# An antibody Fv against a CheW-like domain-containing protein

The target was a CheW-like domain-containing protein from an Elusimicrobiota bacterium, possibly a single domain of it.

Target sequence: MDWLMFGSFCVRFVCKGECFNVNWGEVLMLKQKTAGYVNKVVVLDTSTKWIYIGTLVEEDNSFFVLKEVDAFDVSDTALSKQEYVRMVKKDGVAPNRSKALVLKTIVTGITLVEDILI

Starting Fv: VH: QVQLVQSGAEVKKPGASVKVSCKASGYNFKVYYMNWVRQAPGQGLEWMGWIKPYSGNTNYAQKVQGRVTMTADTSTSTAYMDLRSLRSDDTAVYYCARKTRPQPGRRRREMDVWGQGTTVTVSS VL: DIVMTQTPLSLSVTPGQPASISCKSSQSLVDDDGDSLLYWYLQKPGQPPQLLIYEASNRASGVPDRFSGSGSGTDFTLKISRVEAEDVGIYYCMQTLQPPYTFGQGTKVEIK

Predicted complex (target, then binder):
């Protein structure tokens, strides 16, 4: 019976049959690039014509969970995308949804509103 | 609640100008198109144009091109329609109407909220 | 310009009876997402127009289920299953596929 060790246990790769120590702390650090974004207003660029702007509440394996969200169609609005995100930085979000779950598989980028250049 | 409140009725002579106001409340004025639609007595609805309130960009119907100016004041959330060189066939009720924003999964592009209308009478 | 043609232009209906209004566009109103950008409005006497149906077949909030819209492309129908006194007014179809936004001529619905 092969087994894995973390900290005081050994990790085994099946194809080579070797046991070595894996630093799970470094792996967790690489997987949590968005850790500082919680409770901040973010822009979610997507592979669709929609962007989502709202406060990041949490995330799971499949979804970003946002509150006080505006879904913005970059192709059919009274503002260009650039005008809209700059207006949001200056004036805040005008939400059209109190909560939204956005599938991570369609998200192509996440930006803090505070990081938008004027 | 979303509301559009227009200025009062106007009586004008041919050759004069009229400026109708439309005060918006209850929503973010900057992010919605504002349309102007008129209706002559006993006639149907005629679209005059729209303005993008934030940029000031406009699109006018050909019939009124050259005589109309649409403006917006984002600090007061008020849209204006100025129609010059009035003729008797400009006698109509003038409406402002907000165009809705699209939603994911459905492209809603209707005029969903209308002002109460402003009667403009052009007579000698 | 997209021409919108309504028939009939006037309709006199016995209360409780059905009514049907046709709207035809000079070109397809289907957008890139496959939606028909056709809208129905009711203008009651002395009031601004109010939205009844969006995207050909969807009832707006607060609109009774006796109103229904159907059709796609160029041919659209508004039906009122049982006309009531409060349904009196002028019905317009409208397109927003492209400027200039255009309306049908209107259909006046009256009670006999």
């Amino acid at each position: 019976m092969d087994w894995l060790m973390f900290g005081s246990f050994c990790v085994r790769f099946v194809c080579k049959g070797e046991c070595f120590n894996v630093n799970w702390g470094e792996v967790l650090m690489l997987k949590q690039k968005t850790a500082g974004y919680v409770n901040k207003v973010v822009v979610l660029d997507t592979s669709t014509k929609w962007i989502y702007i709202g406060t990041l509440v949490e995330e799971d394996n499949s979804f970003f969970v946002l509150k006080e969200v505006d879904a913005f169609d970059v192709s059919d609005t009274a503002l260009s995308k650039q005008e809209y995100v700059r207006m949001v930085k200056k004036d805040g979000v005008a939400p059209n949804r109190s909560k939204a779950l956005v599938l991570k598989t369609i998200v192509t980028g996440i930006t803090l509103v505070e990081d938008i250049l004027i | 609640q979303v509301q559009l409140v227009q200025s009062g009725a106007e009586v004008k002579k041919p050759g004069a100008s009229v400026k109708v106001s439309c005060k918006a409340s209850g929503y973010n004025f900057k992010v919605y198109y504002m349309n102007w639609v008129r209706q002559a007595p006993g006639q149907g609805l005629e679209w005059m144009g729209w303005i993008k309130p934030y940029s000031g960009n406009t699109n006018y119907a050909q019939k009124v091109q050259g005589r109309v100016t649409m403006t917006a004041d984002t600090s007061t959330s008020t849209a204006y329609m100025d129609l010059r060189s009035l003729r008797s066939d400009d006698t109509a009720v003038y409406y402002c109407a907000r165009k809705t924003r699209p939603q994911p999964g459905r492209r809603r592009r209707e005029m969903d909220v209308w002002g109460q209308g402003t009667t403009v009478t052009v007579s000698s | 310009d997209i021409v919108m043609t309504q028939t009939p232009l006037s309709l006199s209906v016995t209360p409780g009876q059905p009514a049907s209004i046709s709207c035809k566009s000079s070109q397809s109103l289907v957008d890139d997402d496959g939606d028909s950008l056709l809208y129905w409005y009711l203008q009651k006497p002395g009031q601004p127009p109010q939205l009844l149906i969006y995207e050909a077949s969807n009832r707006a909030s607060g609109v009774p289920d006796r109103f229904s819209g159907s059709g796609s492309g160029t041919d659209f129908t508004l039906k009122i299953s049982r006309v009531e006194a409060e349904d009196v007014g002028i019905y317009y179809c409208m397109q927003t596929l492209q400027p200039p936004y255009t309306f049908g001529q209107g259909t006046k619905v009256e009670i006999k």

The target site spanned strands, loops and a helix. It offered the acidic D70, D73 and D76, the aromatic W50 and Y52, and a largely nonpolar patch formed by A78, L79, Y84 and M87.

All structures and binding outcomes here were estimated by computation, and none was measured. Numbering is sequential along each chain. Antibody residues are marked heavy or light, and unmarked residues belong to the target.

## Heavy P102S

Heavy P102, in CDR-H3, rested against W50, D73 and D76. Its mutation to serine was predicted to improve binding greatly, and the mutant became the parent, the design on which further mutations were made.

The serine still touched W50 and D76 and now hydrogen-bonded to D76, probably the benefit of supplying donors that proline lacks. Hydrogen bonds also appeared between heavy Q103 and R97 and between the backbones of heavy V31 and A78, while heavy K99 lost its salt bridge to D76.

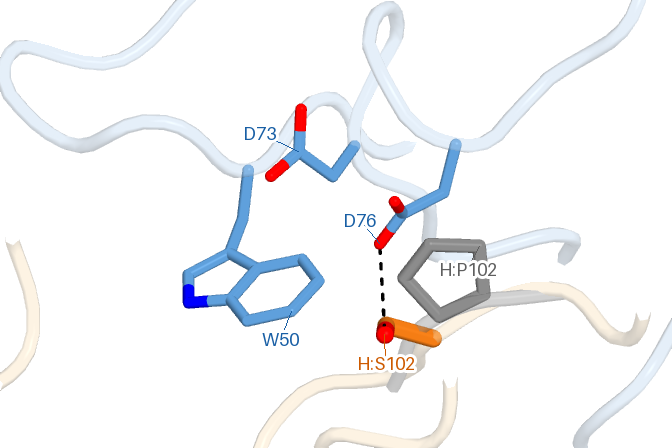
Heavy P102S, with the old side chain in gray, the new one in orange, and target residues W50, D73 and D76 in blue. Throughout, dashed lines are the polar contacts of just the one model drawn; the discussion ignores those that don't recur across predictions.

## Heavy S102D

The new serine, lying against W50 and bonded to D76, was changed to aspartate. This mutant came out far behind in the prediction.

The aspartate touched W50 and D73, but the hydrogen bond to D76 was gone, and repulsion from D73 likely added to the cost. Heavy K99 regained its salt bridge, but heavy N28, V31 and R101 each lost an interaction.

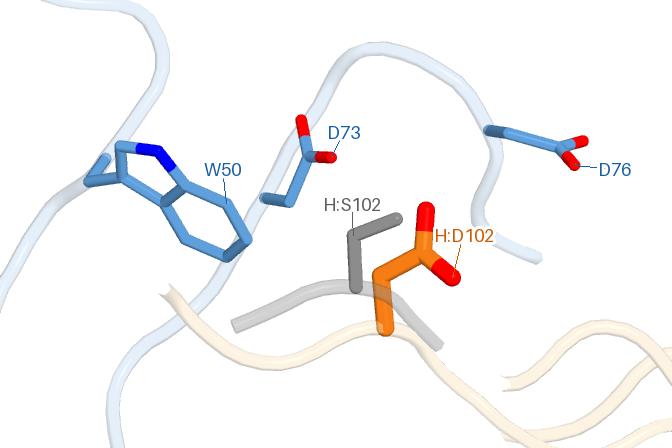
Heavy S102D beside target W50, D73 and D76.

## Light D33E

Light D33, in CDR-L1, formed a salt bridge with K49. Lengthening it to glutamate left predicted binding about the same, so the parent was kept. The bridge persisted, suggesting that either acid could reach the flexible lysine.

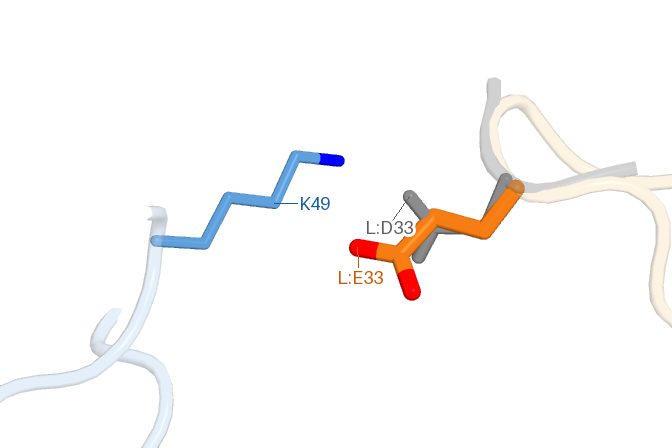
Light D33E and target K49.

## Heavy K52F

Heavy K52, in CDR-H2, lay against A78. With phenylalanine in its place, the mutant came out ahead in the prediction and became the parent.

The ring contacted T77, A78 and L79, and its broad nonpolar face plausibly suited this uncharged stretch of loop. Neighbors shifted too: heavy Y33 gained a hydrogen bond to the A78 backbone as heavy V31 lost its own.

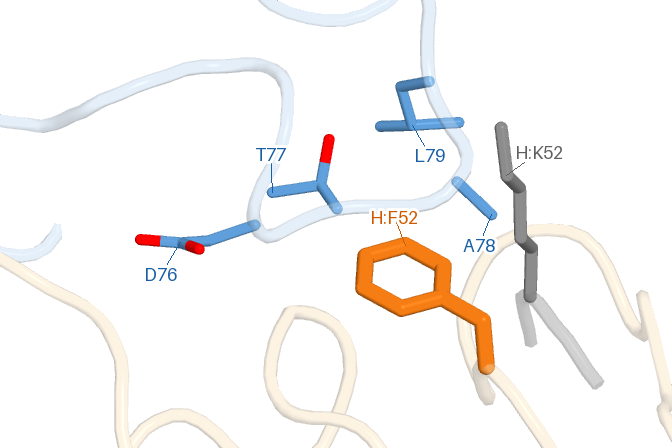
Heavy K52F along the target loop from D76 to L79.

## Heavy V31M

Methionine replaced heavy V31, a CDR-H1 residue touching M87. The mutation was predicted to impair binding severely. The complex could not be modelled reliably, so crowding by the longer side chain was only a possible explanation.

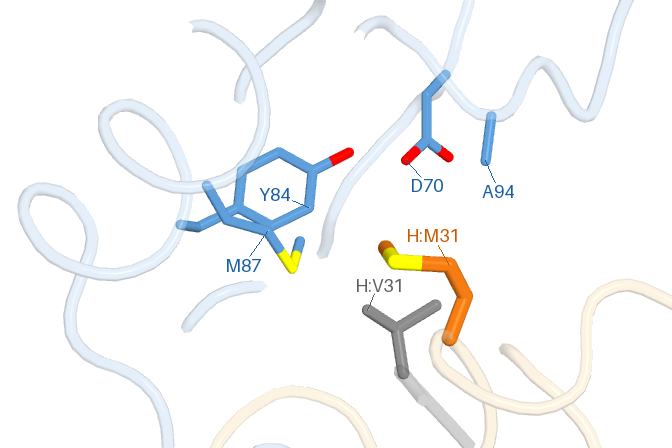
Heavy V31M with target D70, Y84, M87 and A94.

## Heavy F52M

Heavy F52, which covered T77, A78 and L79, was changed to methionine. The prediction put this mutant far behind, with no dependable binding geometry. A flexible chain, although nonpolar, may have been a poor substitute for the flat ring.

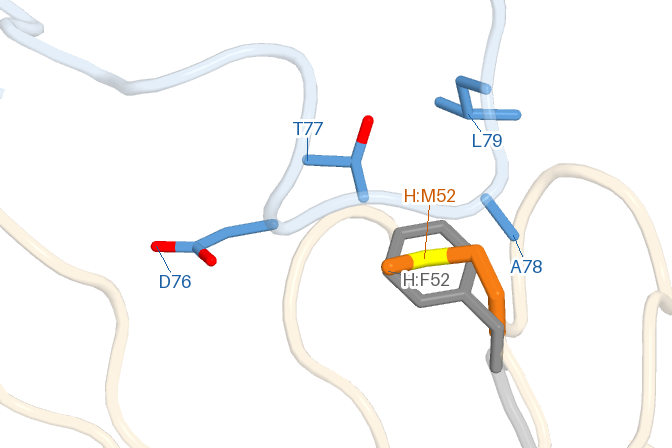
Heavy F52M near target D76, T77, A78 and L79.

## Heavy Q103T

In CDR-H3, heavy Q103 touched N96 and hydrogen-bonded to R97. The threonine mutant came out about level in the prediction and was not adopted. It only grazed W50, A71, N96 and R97, which suggested that the glutamine's contacts contributed little overall.

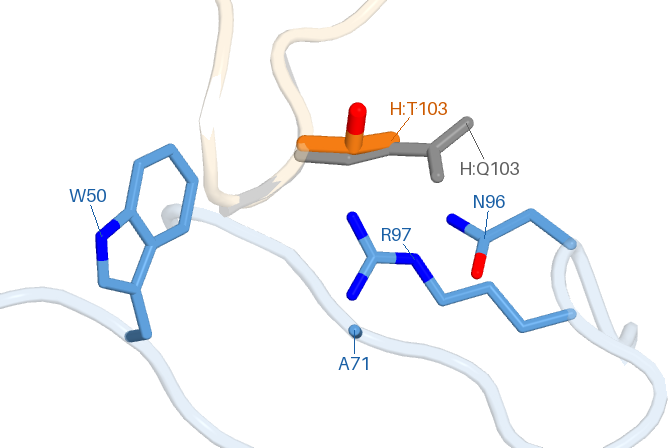
Heavy Q103T among target W50, A71, N96 and R97.

## Heavy Y54R

Heavy Y54, in CDR-H2, leaned on L79 and M87. Arginine here was predicted to impair binding sharply. The Fv's placement became uncertain, perhaps because a charged side chain was ill suited to these nonpolar neighbors.

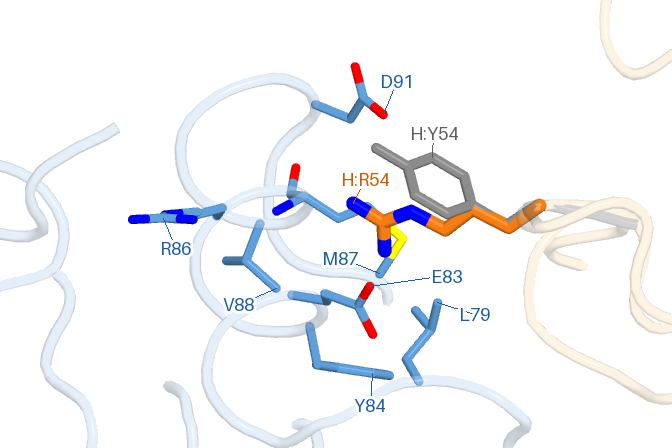
Heavy Y54R laid onto the parent's pose, with target residues including L79, M87 and D91.

## Heavy R101E and heavy R109Q

Two CDR-H3 arginines changed together. Heavy R101, which formed a salt bridge with D70, hydrogen-bonded to Y84 and lay against F72, D76 and Y84, became glutamate. Heavy R109, paired with D73 and D76, became glutamine.

The double mutant fell far behind in the prediction and gave no trustworthy model. Removing two positive charges and adding a negative one probably worked against the acidic surface, though the loss could not be assigned to either mutation.

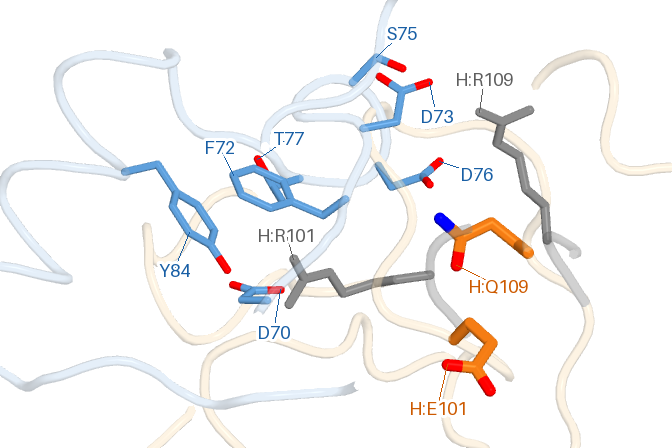
Heavy R101E and heavy R109Q laid onto the parent's pose, near target D70, F72, D73, D76 and Y84.

## Heavy R101K

Heavy R101 alone was changed to lysine, retaining a positive charge where it met D70, F72, D76 and Y84. Predicted binding was greatly impaired, and no reliable arrangement emerged. Charge alone appeared insufficient: arginine's reach and flat, hydrogen-bonding guanidinium group may have been needed to engage D70 and Y84 together.

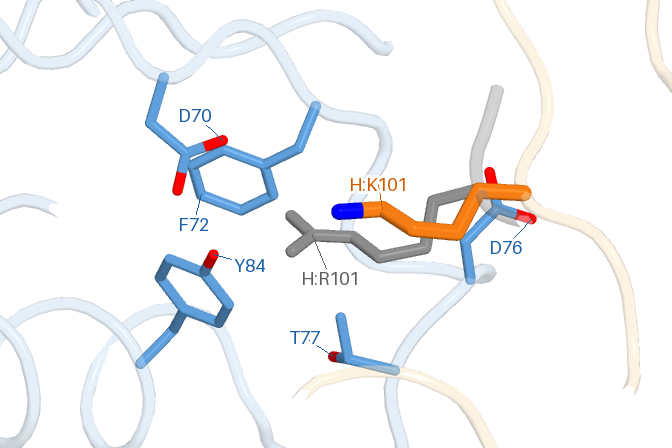
Heavy R101K with target D70, F72, D76, T77 and Y84.

## Heavy Y54S

Serine replaced the heavy Y54 ring that lay on L79 and M87. This mutant came out far behind in the prediction. The serine scarcely reached either residue, and heavy K30 also lost contact with M87. Together with the arginine result, this pointed to a need for the ring's nonpolar surface.

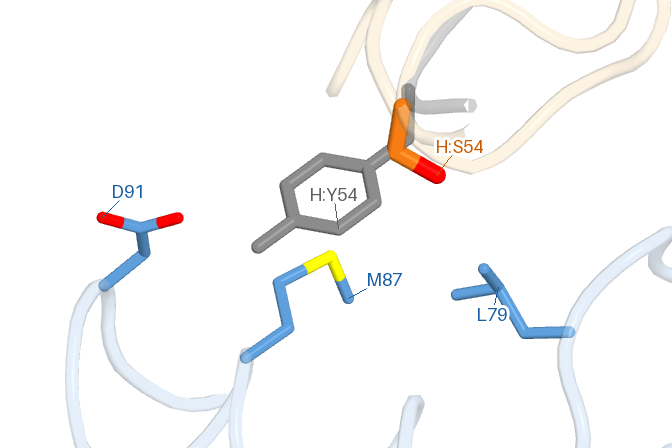
Heavy Y54S beside target L79, M87 and D91.

## Heavy R107K

Heavy R107, in CDR-H3, touched W50 in the parent. Mutation to lysine made little difference to predicted binding, and the arginine stayed. The lysine lost the W50 contact and sat near the similarly charged K49; these contacts did not explain the absence of a penalty.

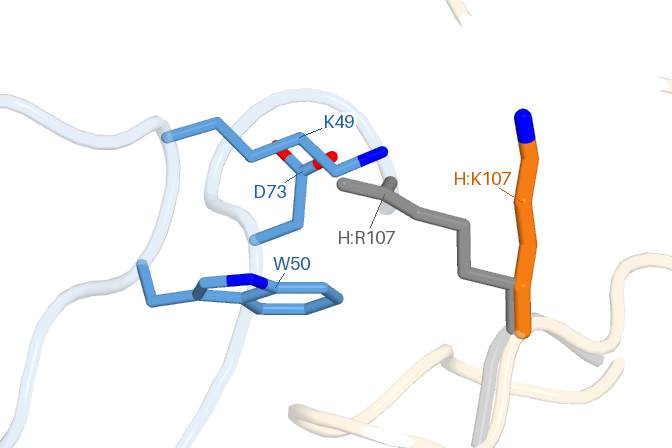
Heavy R107K with target K49, W50 and D73.

## Heavy Q103S and heavy R109V

Heavy Q103, which contacted N96 and R97, became serine, while heavy R109, salt-bridged to D73 and D76, became valine. The pair was predicted to improve binding and was carried forward in the new parent.

The serine kept a hydrogen bond to R97. The valine made no lasting target contact, but heavy R108 gained a salt bridge to D76, possibly compensating for the missing arginine. Heavy N28 gained a hydrogen bond to the P95 backbone, while losses included the bridge from light D33 to K49. Neither mutation was tested alone, so neither could be credited separately.

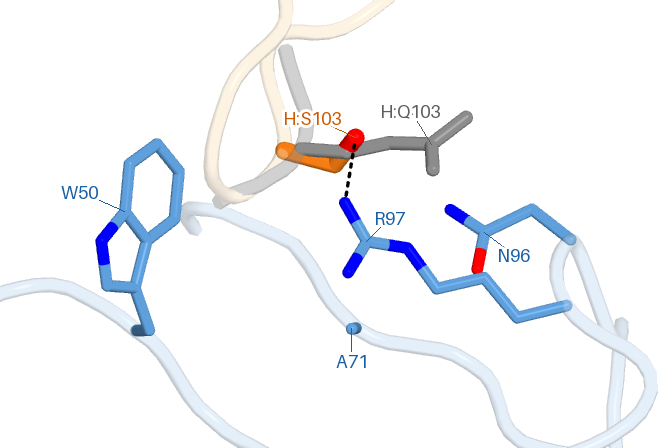
Heavy Q103S with target W50, A71, N96 and R97.

## Heavy F52L

Leucine took the place of heavy F52 over T77, A78 and L79. The mutation was predicted to impair binding greatly and left the binding geometry unresolved. As with methionine, nonpolar character seemed insufficient without the ring's shape.

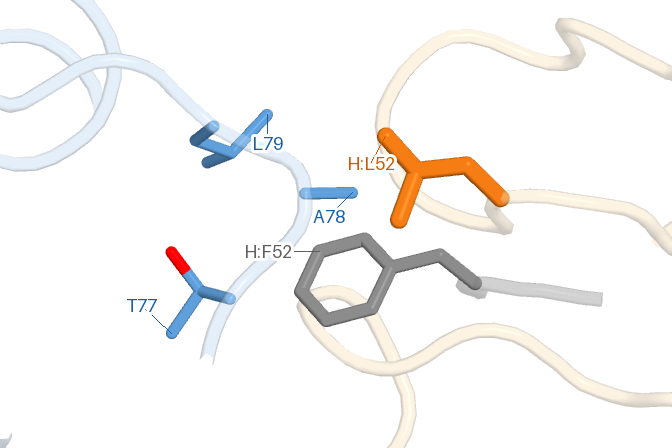
Heavy F52L beside target T77, A78 and L79.

## Heavy V31I and heavy Y54D

Heavy V31, against Y84 and M87, became isoleucine. Heavy Y54, which touched L79 and M87 and in this parent hydrogen-bonded to D91, became aspartate.

The mutant came out far behind in the prediction, without a credible model of the complex. Losing the ring and placing an acid near D91 could account for this, but extra bulk at heavy position 31 may also have contributed.

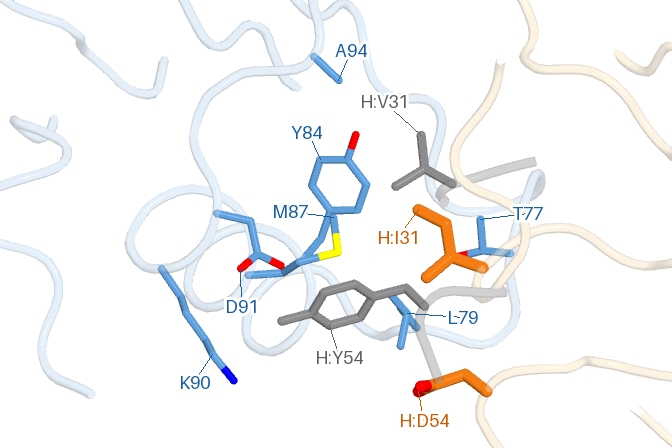
Heavy V31I and heavy Y54D with target residues including L79, Y84, M87 and D91.

## Heavy F52N

Heavy F52, still covering T77, A78 and L79, was mutated to asparagine. Predicted binding was severely impaired, and the Fv could not be placed with confidence. A short polar amide presumably could not cover the loop as the ring had.

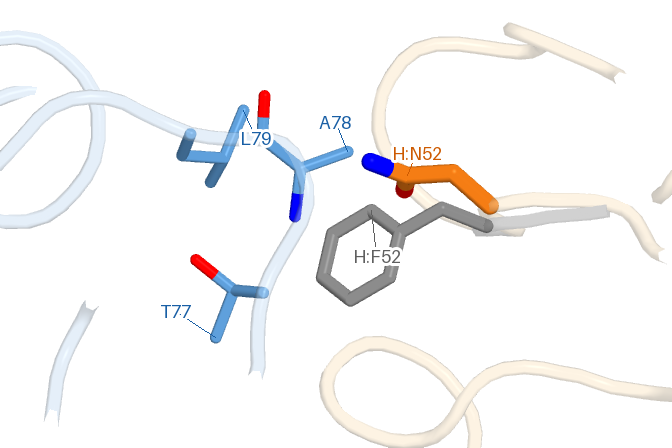
Heavy F52N laid onto the parent's pose, beside target T77, A78 and L79.

## What the target wanted from a binder

The best design combined heavy K52F, P102S, Q103S and R109V. It came out far ahead of the starting Fv in the prediction, with a confidently modelled interface.

Final Fv: VH: QVQLVQSGAEVKKPGASVKVSCKASGYNFKVYYMNWVRQAPGQGLEWMGWIFPYSGNTNYAQKVQGRVTMTADTSTSTAYMDLRSLRSDDTAVYYCARKTRSSPGRRRVEMDVWGQGTTVTVSS VL: DIVMTQTPLSLSVTPGQPASISCKSSQSLVDDDGDSLLYWYLQKPGQPPQLLIYEASNRASGVPDRFSGSGSGTDFTLKISRVEAEDVGIYYCMQTLQPPYTFGQGTKVEIK

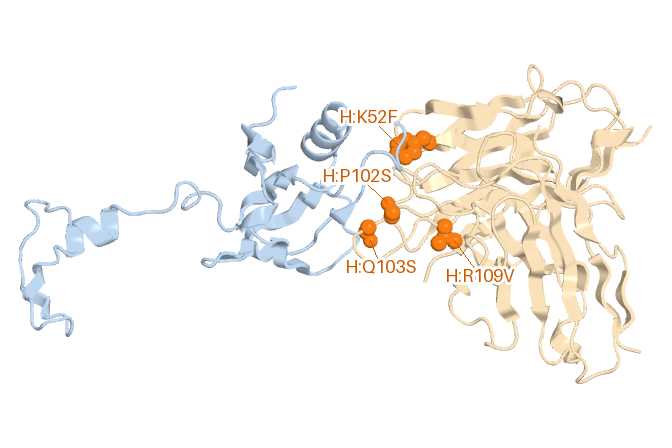
The final complex, with the target in pale blue, the Fv in pale orange, and side chains that differ from the start as orange spheres.

At the acidic patch, the predictions favored arginine at heavy 101, engaging D70 and Y84, and a small neutral hydrogen-bond donor at heavy 102, facing D76. In the final model, heavy R108 paired with D73 and D76, heavy S103 bonded to R97, and heavy P104 nestled against W50, Y52, A71 and R97, although heavy 104 and 108 were never varied.

At the nonpolar patch, they favored phenylalanine at heavy 52 over T77 to L79, tyrosine at heavy 54 against L79 and M87, and a compact valine at heavy 31. Light 33 and heavy 103 and 107 tolerated the modest changes tried.

The predictions argued against an acid at heavy 102, even lysine in place of heavy R101, methionine at heavy 31, and trading either CDR-H2 ring for the nonaromatic side chains tried. At heavy 31, 52 and 101, preserving charge or nonpolar character was not enough, and shape appeared to matter as well.